How does a small protein hold on to a surface where long, positively charged side chains lie beside aromatic and aliphatic ones? The charges need partners to replace the water they give up, while the nonpolar groups need a close fit. This is the problem posed by a site on a MepB domain containing protein from Actinomycetes, and the binder is a nanobody of 122 residues. Nothing here was measured: both the structures and the effects on binding are computational predictions.

Target sequence: MTAHHETPAQPWDDPATGPVPEGLAAAKSLVFDPCGFDCPLPVAEEESADYEAYALCVNGRSVRFRAARTTPTKVGQFVTVWQRSEEGPIRPFDTGDGVDLFVIDSRDGADHGQFVFPWSVLRARDVVSRDGVGGKRGFRVYPPWAVPTSRQAERTRAWQLEHFLALPGDGSVDLDRARALYHA

Starting binder: EVQLLESGGGEVQPGGSLRLSCAASGFTIDDSDMSWYRQAPGKQREWVSTIFDGDPTEYAESVKGRFTISRDNAKNTLYLQMSSLRAEDTAVYYCAKEGDTDWGSFNLIDSWGQGTLVTVKP

Numbering runs sequentially along each chain and follows no antibody scheme. In the starting model, binder Asp30, Asp31 and Asp53 pair with target Lys74, binder Asp33 and Glu98 pair with target Lys136, and binder Phe52 rests against target Phe78. Every change is made in the binder, and each variant is built on and compared with the reference, the best design so far.

Is predicted binding to the target preserved in the F106P variant?

Prediction: Preserved and improved. In CDR3, Phe106 only grazes target Arg123, Asp126, Val133 and Gly134, and proline keeps just the light touch on Val133 and Gly134. Binder Glu61 also loses its salt bridge to target Arg84, so the contacts do not explain the gain; proline may help by stiffening the loop. This variant becomes the reference.

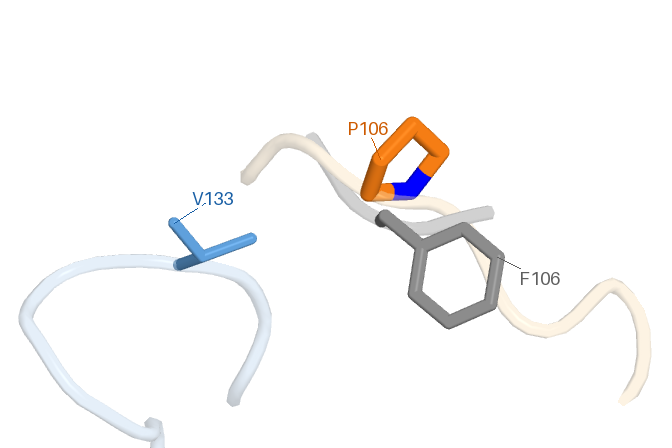
F106P beside target Val133, with the old side chain in gray, the new one in orange and the target in blue. Each close-up shows one of several predicted models, with close polar atoms joined by dashes; the text goes by what most predictions agree on, which may be fewer bonds.

Which tag fits the P56Y/D102Q variant: better, worse or tie?

Prediction: Worse, by a wide margin. In the reference, Pro56 in CDR2 sits against target Thr71 and Phe78, and Asp102 in CDR3 hydrogen-bonds to target Gln152. The variant cannot be placed reliably on the target. Tyrosine may be too bulky for the proline's niche, but either change could be responsible.

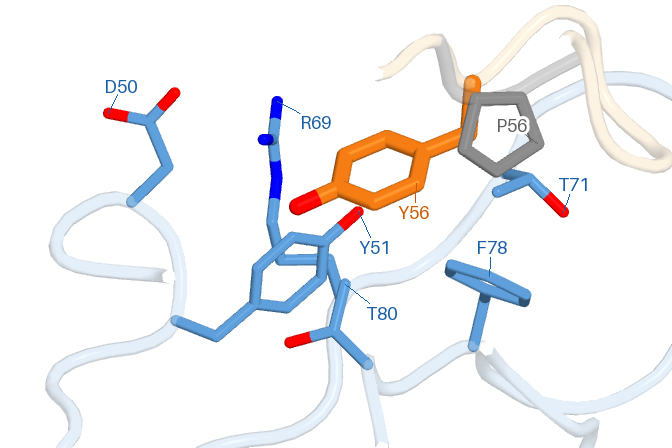
P56Y with target Tyr51, Thr71, Phe78 and Thr80.

How does D53L affect this binder compared with the reference?

Prediction: It probably underperforms the reference badly. Asp53 in CDR2 forms a salt bridge with target Lys74 and a backbone hydrogen bond with target Arg140. With leucine, no dependable binding arrangement emerges. Leucine has a similar branched shape but no charge, which suggests that the pairing with the lysine matters.

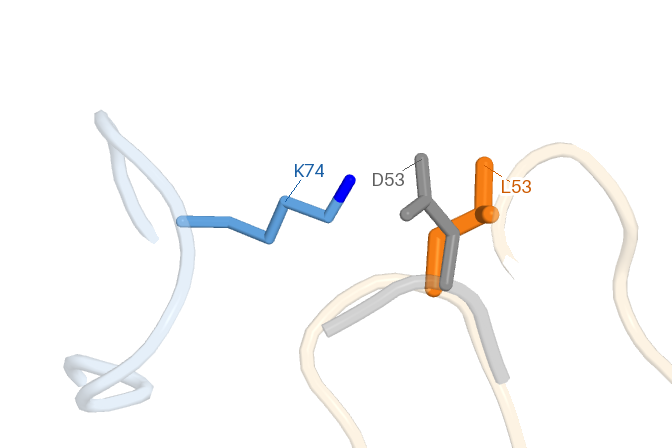
D53L with target Lys74.

Does the F52Y/W103S variant retain, exceed or fall short of the reference's predicted binding?

Prediction: Exceeds it by far. Tyr52 in CDR2 keeps the ring's contacts with target Phe78, Arg137 and Gly138 and adds hydrogen bonds to the backbone of Arg137 and Gly138. In CDR3, Trp103 has no stable partner, whereas Ser103 makes a backbone hydrogen bond with target Arg125.

The binder also shifts. Its Glu58 gains a hydrogen bond to target Trp82, its Glu61 regains target Arg84, and its Glu98 switches from target Arg137 to Lys136, while its Tyr37 lets go of target Arg137. Neither change can take the credit alone, and both enter the new reference.

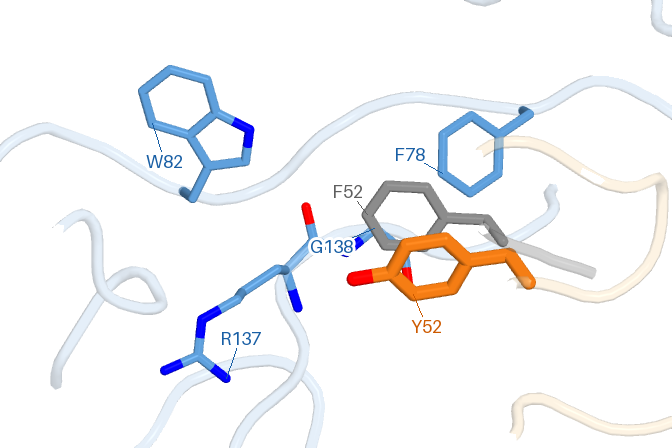
F52Y with target Phe78, Trp82, Arg137 and Gly138.

Is binding expected to survive in the D53W/S103Q/L108Y variant?

Prediction: No, it is greatly reduced. The changes replace the acid that pairs with target Lys74, the serine beside target Arg125 and the CDR3 leucine lying against target Val133 and Gly134. The modelled complex is too uncertain to show new contacts. Losing the acid is a plausible cause, as with D53L, though all three side chains also grow.

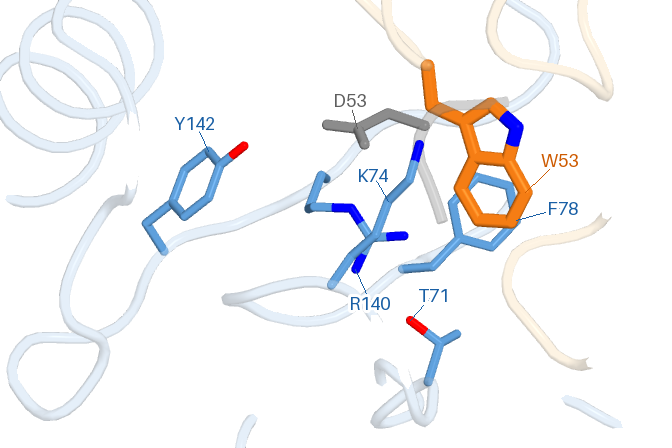
D53W with target Lys74, Phe78, Arg140 and Tyr142.

Is E58V/G99W/T101Q better, worse or a tie?

Prediction: Much worse. In CDR2, Val58 cannot make the glutamate's hydrogen bond to target Trp82 and only brushes that ring. In CDR3, Trp99 keeps the backbone bond with target Lys136 and reaches Asp126, while binder Gln101 touches more of the target but loses the backbone bond with its Trp159. Binder Ser103 also releases target Arg125. The added packing apparently fails to repay the lost hydrogen bonds.

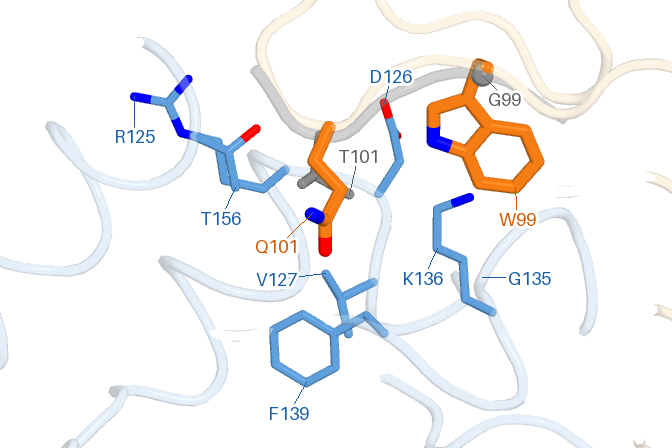
T101Q and G99W with target Asp126, Lys136, Phe139 and Thr156.

How does P56M/S103D/L108W compare with the reference?

Prediction: It probably performs far below it. Binder Met56 keeps target Phe78 but trades Thr71 for Pro72, and binder Trp108 keeps target Gly134 but trades Val133 for Gly135. The backbone bonds from binder position 103 to target Arg125 and from binder Thr101 to target Trp159 disappear, suggesting that CDR3 is less well seated.

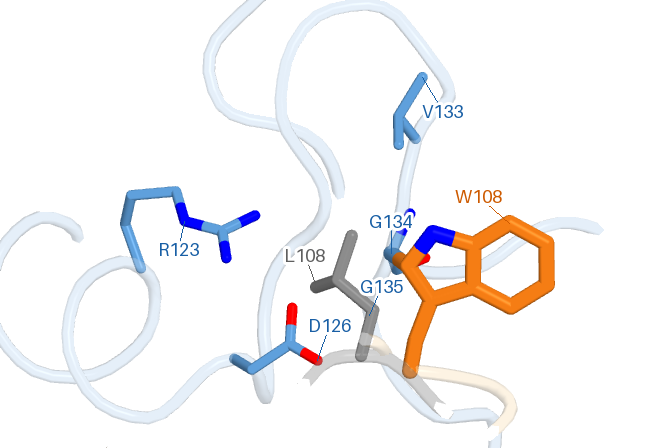
L108W with target Val133, Gly134 and Gly135.

Is D100Q/T101Y/S103D expected to retain, exceed or fall short of the reference's binding?

Prediction: Falls far short of it. In the reference, these CDR3 positions hydrogen-bond with target Gln152, Trp159 and Arg125, respectively. The variant finds no trustworthy placement. Crowding by tyrosine or repulsion between binder Asp103 and target Asp126 is conceivable, but neither is tested alone.

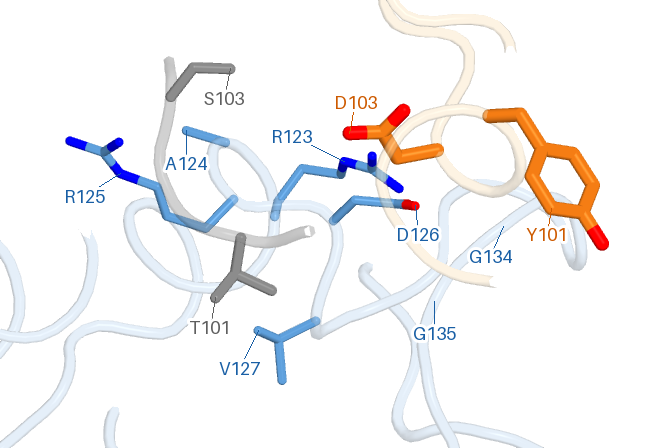
T101Y and S103D with target Arg125, Asp126 and Val127.

Does the I29F/Y52F/T101I variant preserve predicted binding?

Prediction: Yes, and improves it. Binder Ile101 gives up the threonine's backbone bond with target Trp159, stays against Lys136 and adds Val127, a suitable neighbor for a nonpolar side chain. Binder Phe52 keeps the ring packing without the tyrosine's hydrogen bonds, so these appear dispensable here. Position 29 in CDR1 has no lasting target contact before or after.

Elsewhere, binder Tyr37 and Thr50 gain hydrogen bonds to target Arg137, while binder Asp30 and Glu61 lose their salt bridges. The contributions cannot be separated, and all three changes pass into the new reference.

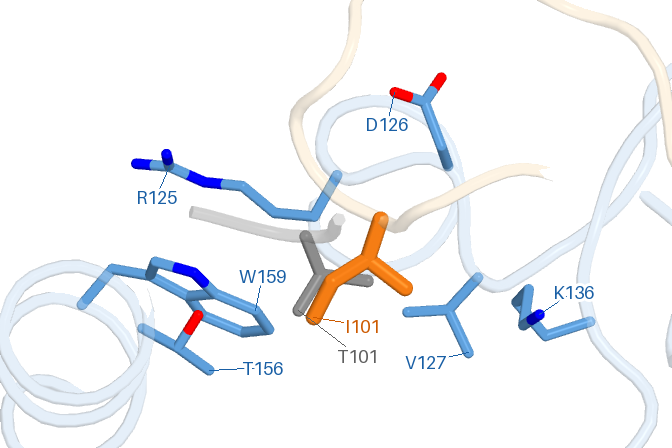
T101I with target Val127, Lys136 and Trp159.

Would you tag E58Y as better, worse or a tie?

Prediction: Worse. Binder Glu58 lies against target Trp82 and Ile90 and hydrogen-bonds to the tryptophan. Tyrosine meets target Thr80 and Trp82 but loses that bond and the Ile90 contact. An acceptor for the indole NH seems more useful here than another ring.

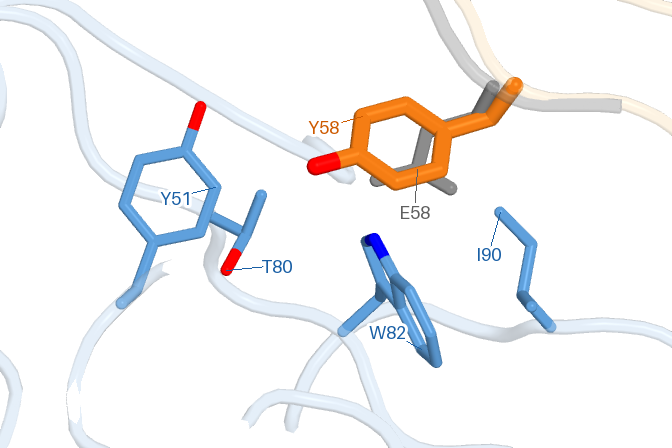
E58Y with target Tyr51, Thr80, Trp82 and Ile90.

What does F52L do to this binder relative to the reference?

Prediction: It probably leaves it far behind. Binder Phe52 spans target Phe78, Arg137 and Gly138, while leucine reaches only Phe78. Nearby, binder Thr50 loses target Arg137 and binder Pro56 loses target Thr71. Being nonpolar is apparently not enough, and the broad, flat ring may also support its neighbors.

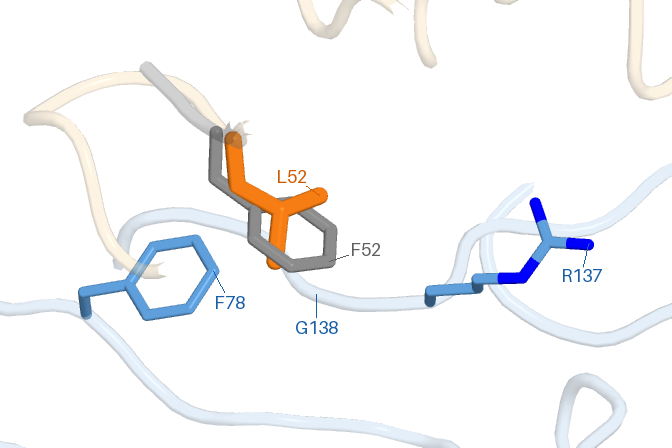
F52L with target Phe78, Arg137 and Gly138.

Does D33W/F52W/D102V retain, exceed or fall short of the reference's modelled binding?

Prediction: Falls well short of it. Asp33 in CDR1 pairs with target Lys136, and in this reference binder Asp102 forms a salt bridge with target Arg125 and hydrogen bonds with Arg125, Asp126 and Trp159. The variant removes both charges and enlarges the ring facing target Phe78. Its position on the target is unresolved, and any of these changes could contribute.

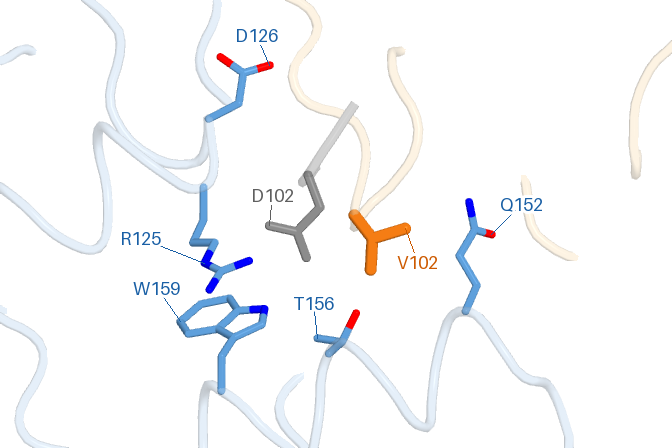
D102V with target Arg125, Asp126 and Trp159.

Is predicted binding maintained with D31F/D33E/D53F?

Prediction: No, it drops sharply. Binder Asp31 and Asp53 both pair with target Lys74, which phenylalanine cannot do through a salt bridge. Binder Glu33 keeps its charge but lengthens the partner of target Lys136. No reliable complex emerges, so blaming the lost acids is an inference, though it agrees with the other changes to binder Asp53.

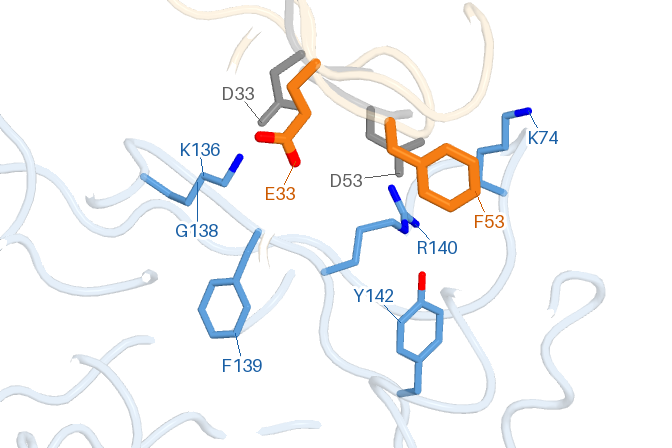
D53F and D33E with target Lys74, Lys136 and Arg140.

Better, worse or tie: which describes I101R?

Prediction: Far worse. Arginine stays against target Lys136 but loses the isoleucine's contact with Val127, and binder Trp47, Asp53 and Glu58 each lose some packing. A long, positive side chain probably suits this spot between a valine and a lysine poorly.

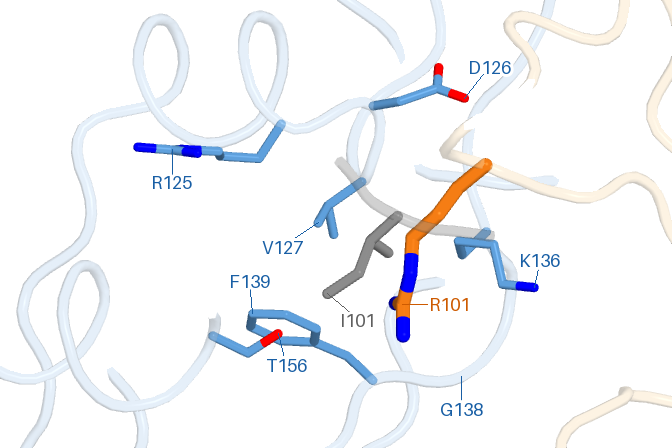
I101R with target Asp126, Val127 and Lys136.

How does P56G/D102S/N107S fare against the reference?

Prediction: It probably underperforms it heavily. Binder Gly56 leaves target Thr71 and Phe78. Binder Ser102 exchanges the network around target Arg125 for contacts with Gln152 and Thr156, while position 107 in CDR3 only skims the target either way. Binder Phe52 settles differently, and binder Asp33 loses target Lys136. The lost proline packing and salt bridges may together explain the drop.

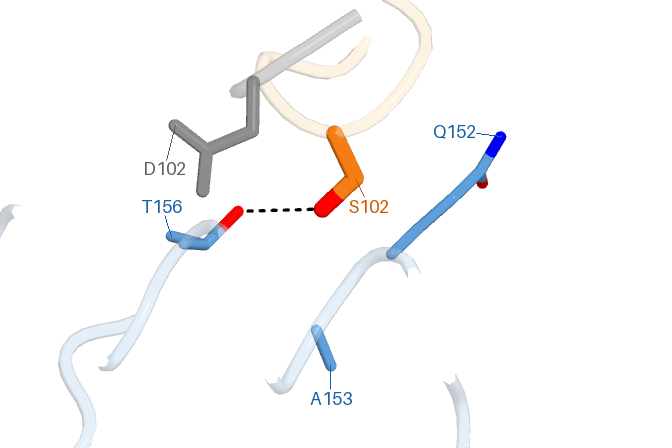
D102S with target Gln152, Ala153 and Thr156.

Does D33G/F52Y/I101T match, exceed or fall short of the reference's computed binding?

Prediction: Falls a long way short. Glycine removes the salt bridge with target Lys136. Binder Tyr52 misses target Gly138, binder Thr101 meets target Phe139 instead of Val127 and Lys136, and binder Asp53 loses its pairing with target Lys74. Since this tyrosine and threonine occur together in an earlier reference, D33G is the likeliest cause, though it is not isolated.

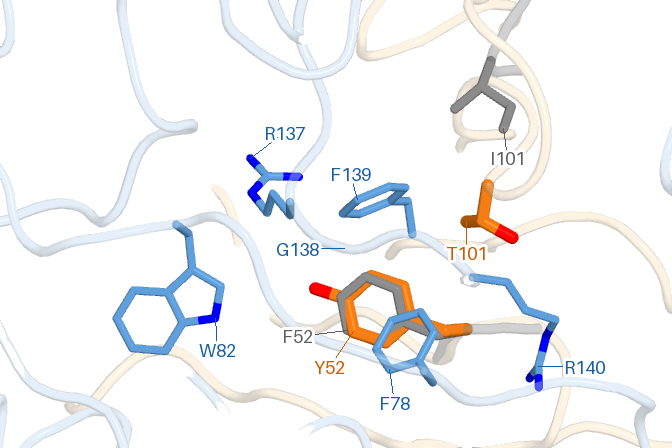
I101T and F52Y with target Phe78, Arg137, Gly138 and Phe139.

How does G54W/G99D/I101R affect predicted binding: is it preserved?

Prediction: No, it is much reduced. Gly54 in CDR2 lies just at the edge of target Thr71, Thr73, Lys74 and Arg140, and binder Gly99 makes a backbone bond with target Lys136. The variant's placement is too uncertain to interpret. I101R is unfavorable on its own, and replacing the glycines may add crowding or backbone strain.

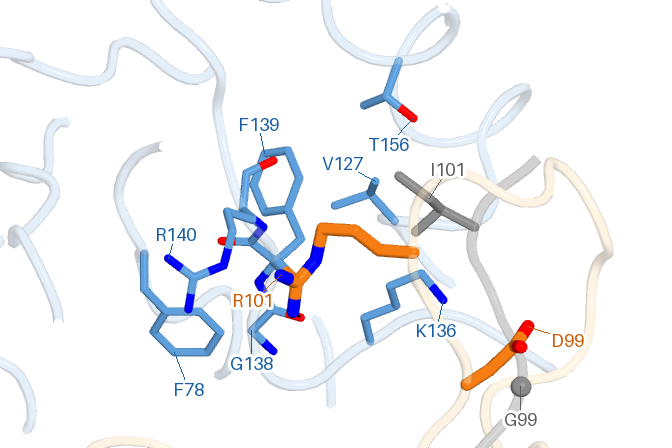
I101R and G99D with target Val127, Lys136 and Phe139.

The best design overall is the reference established by I29F/Y52F/T101I. It differs from the start by I29F/T101I/W103S/F106P, is predicted to bind far better, and has a confidently modelled interface.

Final binder: EVQLLESGGGEVQPGGSLRLSCAASGFTFDDSDMSWYRQAPGKQREWVSTIFDGDPTEYAESVKGRFTISRDNAKNTLYLQMSSLRAEDTAVYYCAKEGDIDSGSPNLIDSWGQGTLVTVKP

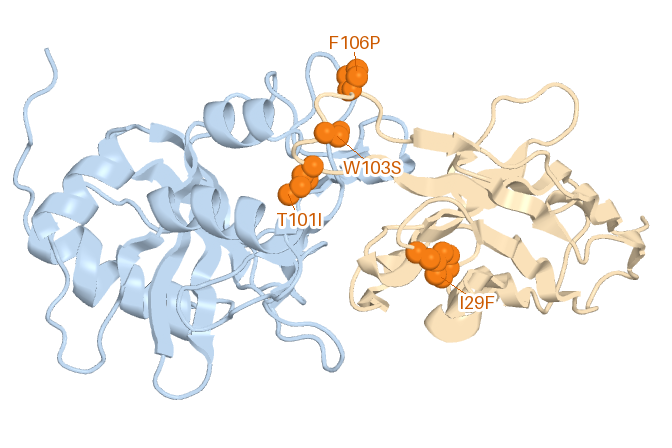
The whole final complex, with the target in pale blue, the binder in pale orange and the side chains that differ from the start as orange spheres.

What, then, does this target want from a binder? The predictions favor acids facing its positive charges: binder Asp31 and Asp53 at target Lys74, binder Asp33 and Glu98 at target Lys136, and binder Asp102 at target Arg125. The evidence is most direct for Asp53, the only one of these changed alone.

Among those charges, they favor closely fitted packing. That means a phenylalanine or tyrosine ring at binder position 52 and proline at 56 against target Phe78, glutamate at binder position 58 to hydrogen-bond with target Trp82, and a compact, uncharged side chain such as isoleucine at binder position 101 beside target Val127. In CDR3, Pro106 is favored, and Ser103 is favored as part of a combined change.

The predictions argue against replacing the acids with nonpolar groups, removing the ring at binder position 52 or putting arginine at 101. They also give no support to large aromatics at binder positions 54, 56, 99 and 108, although those appear only alongside other changes.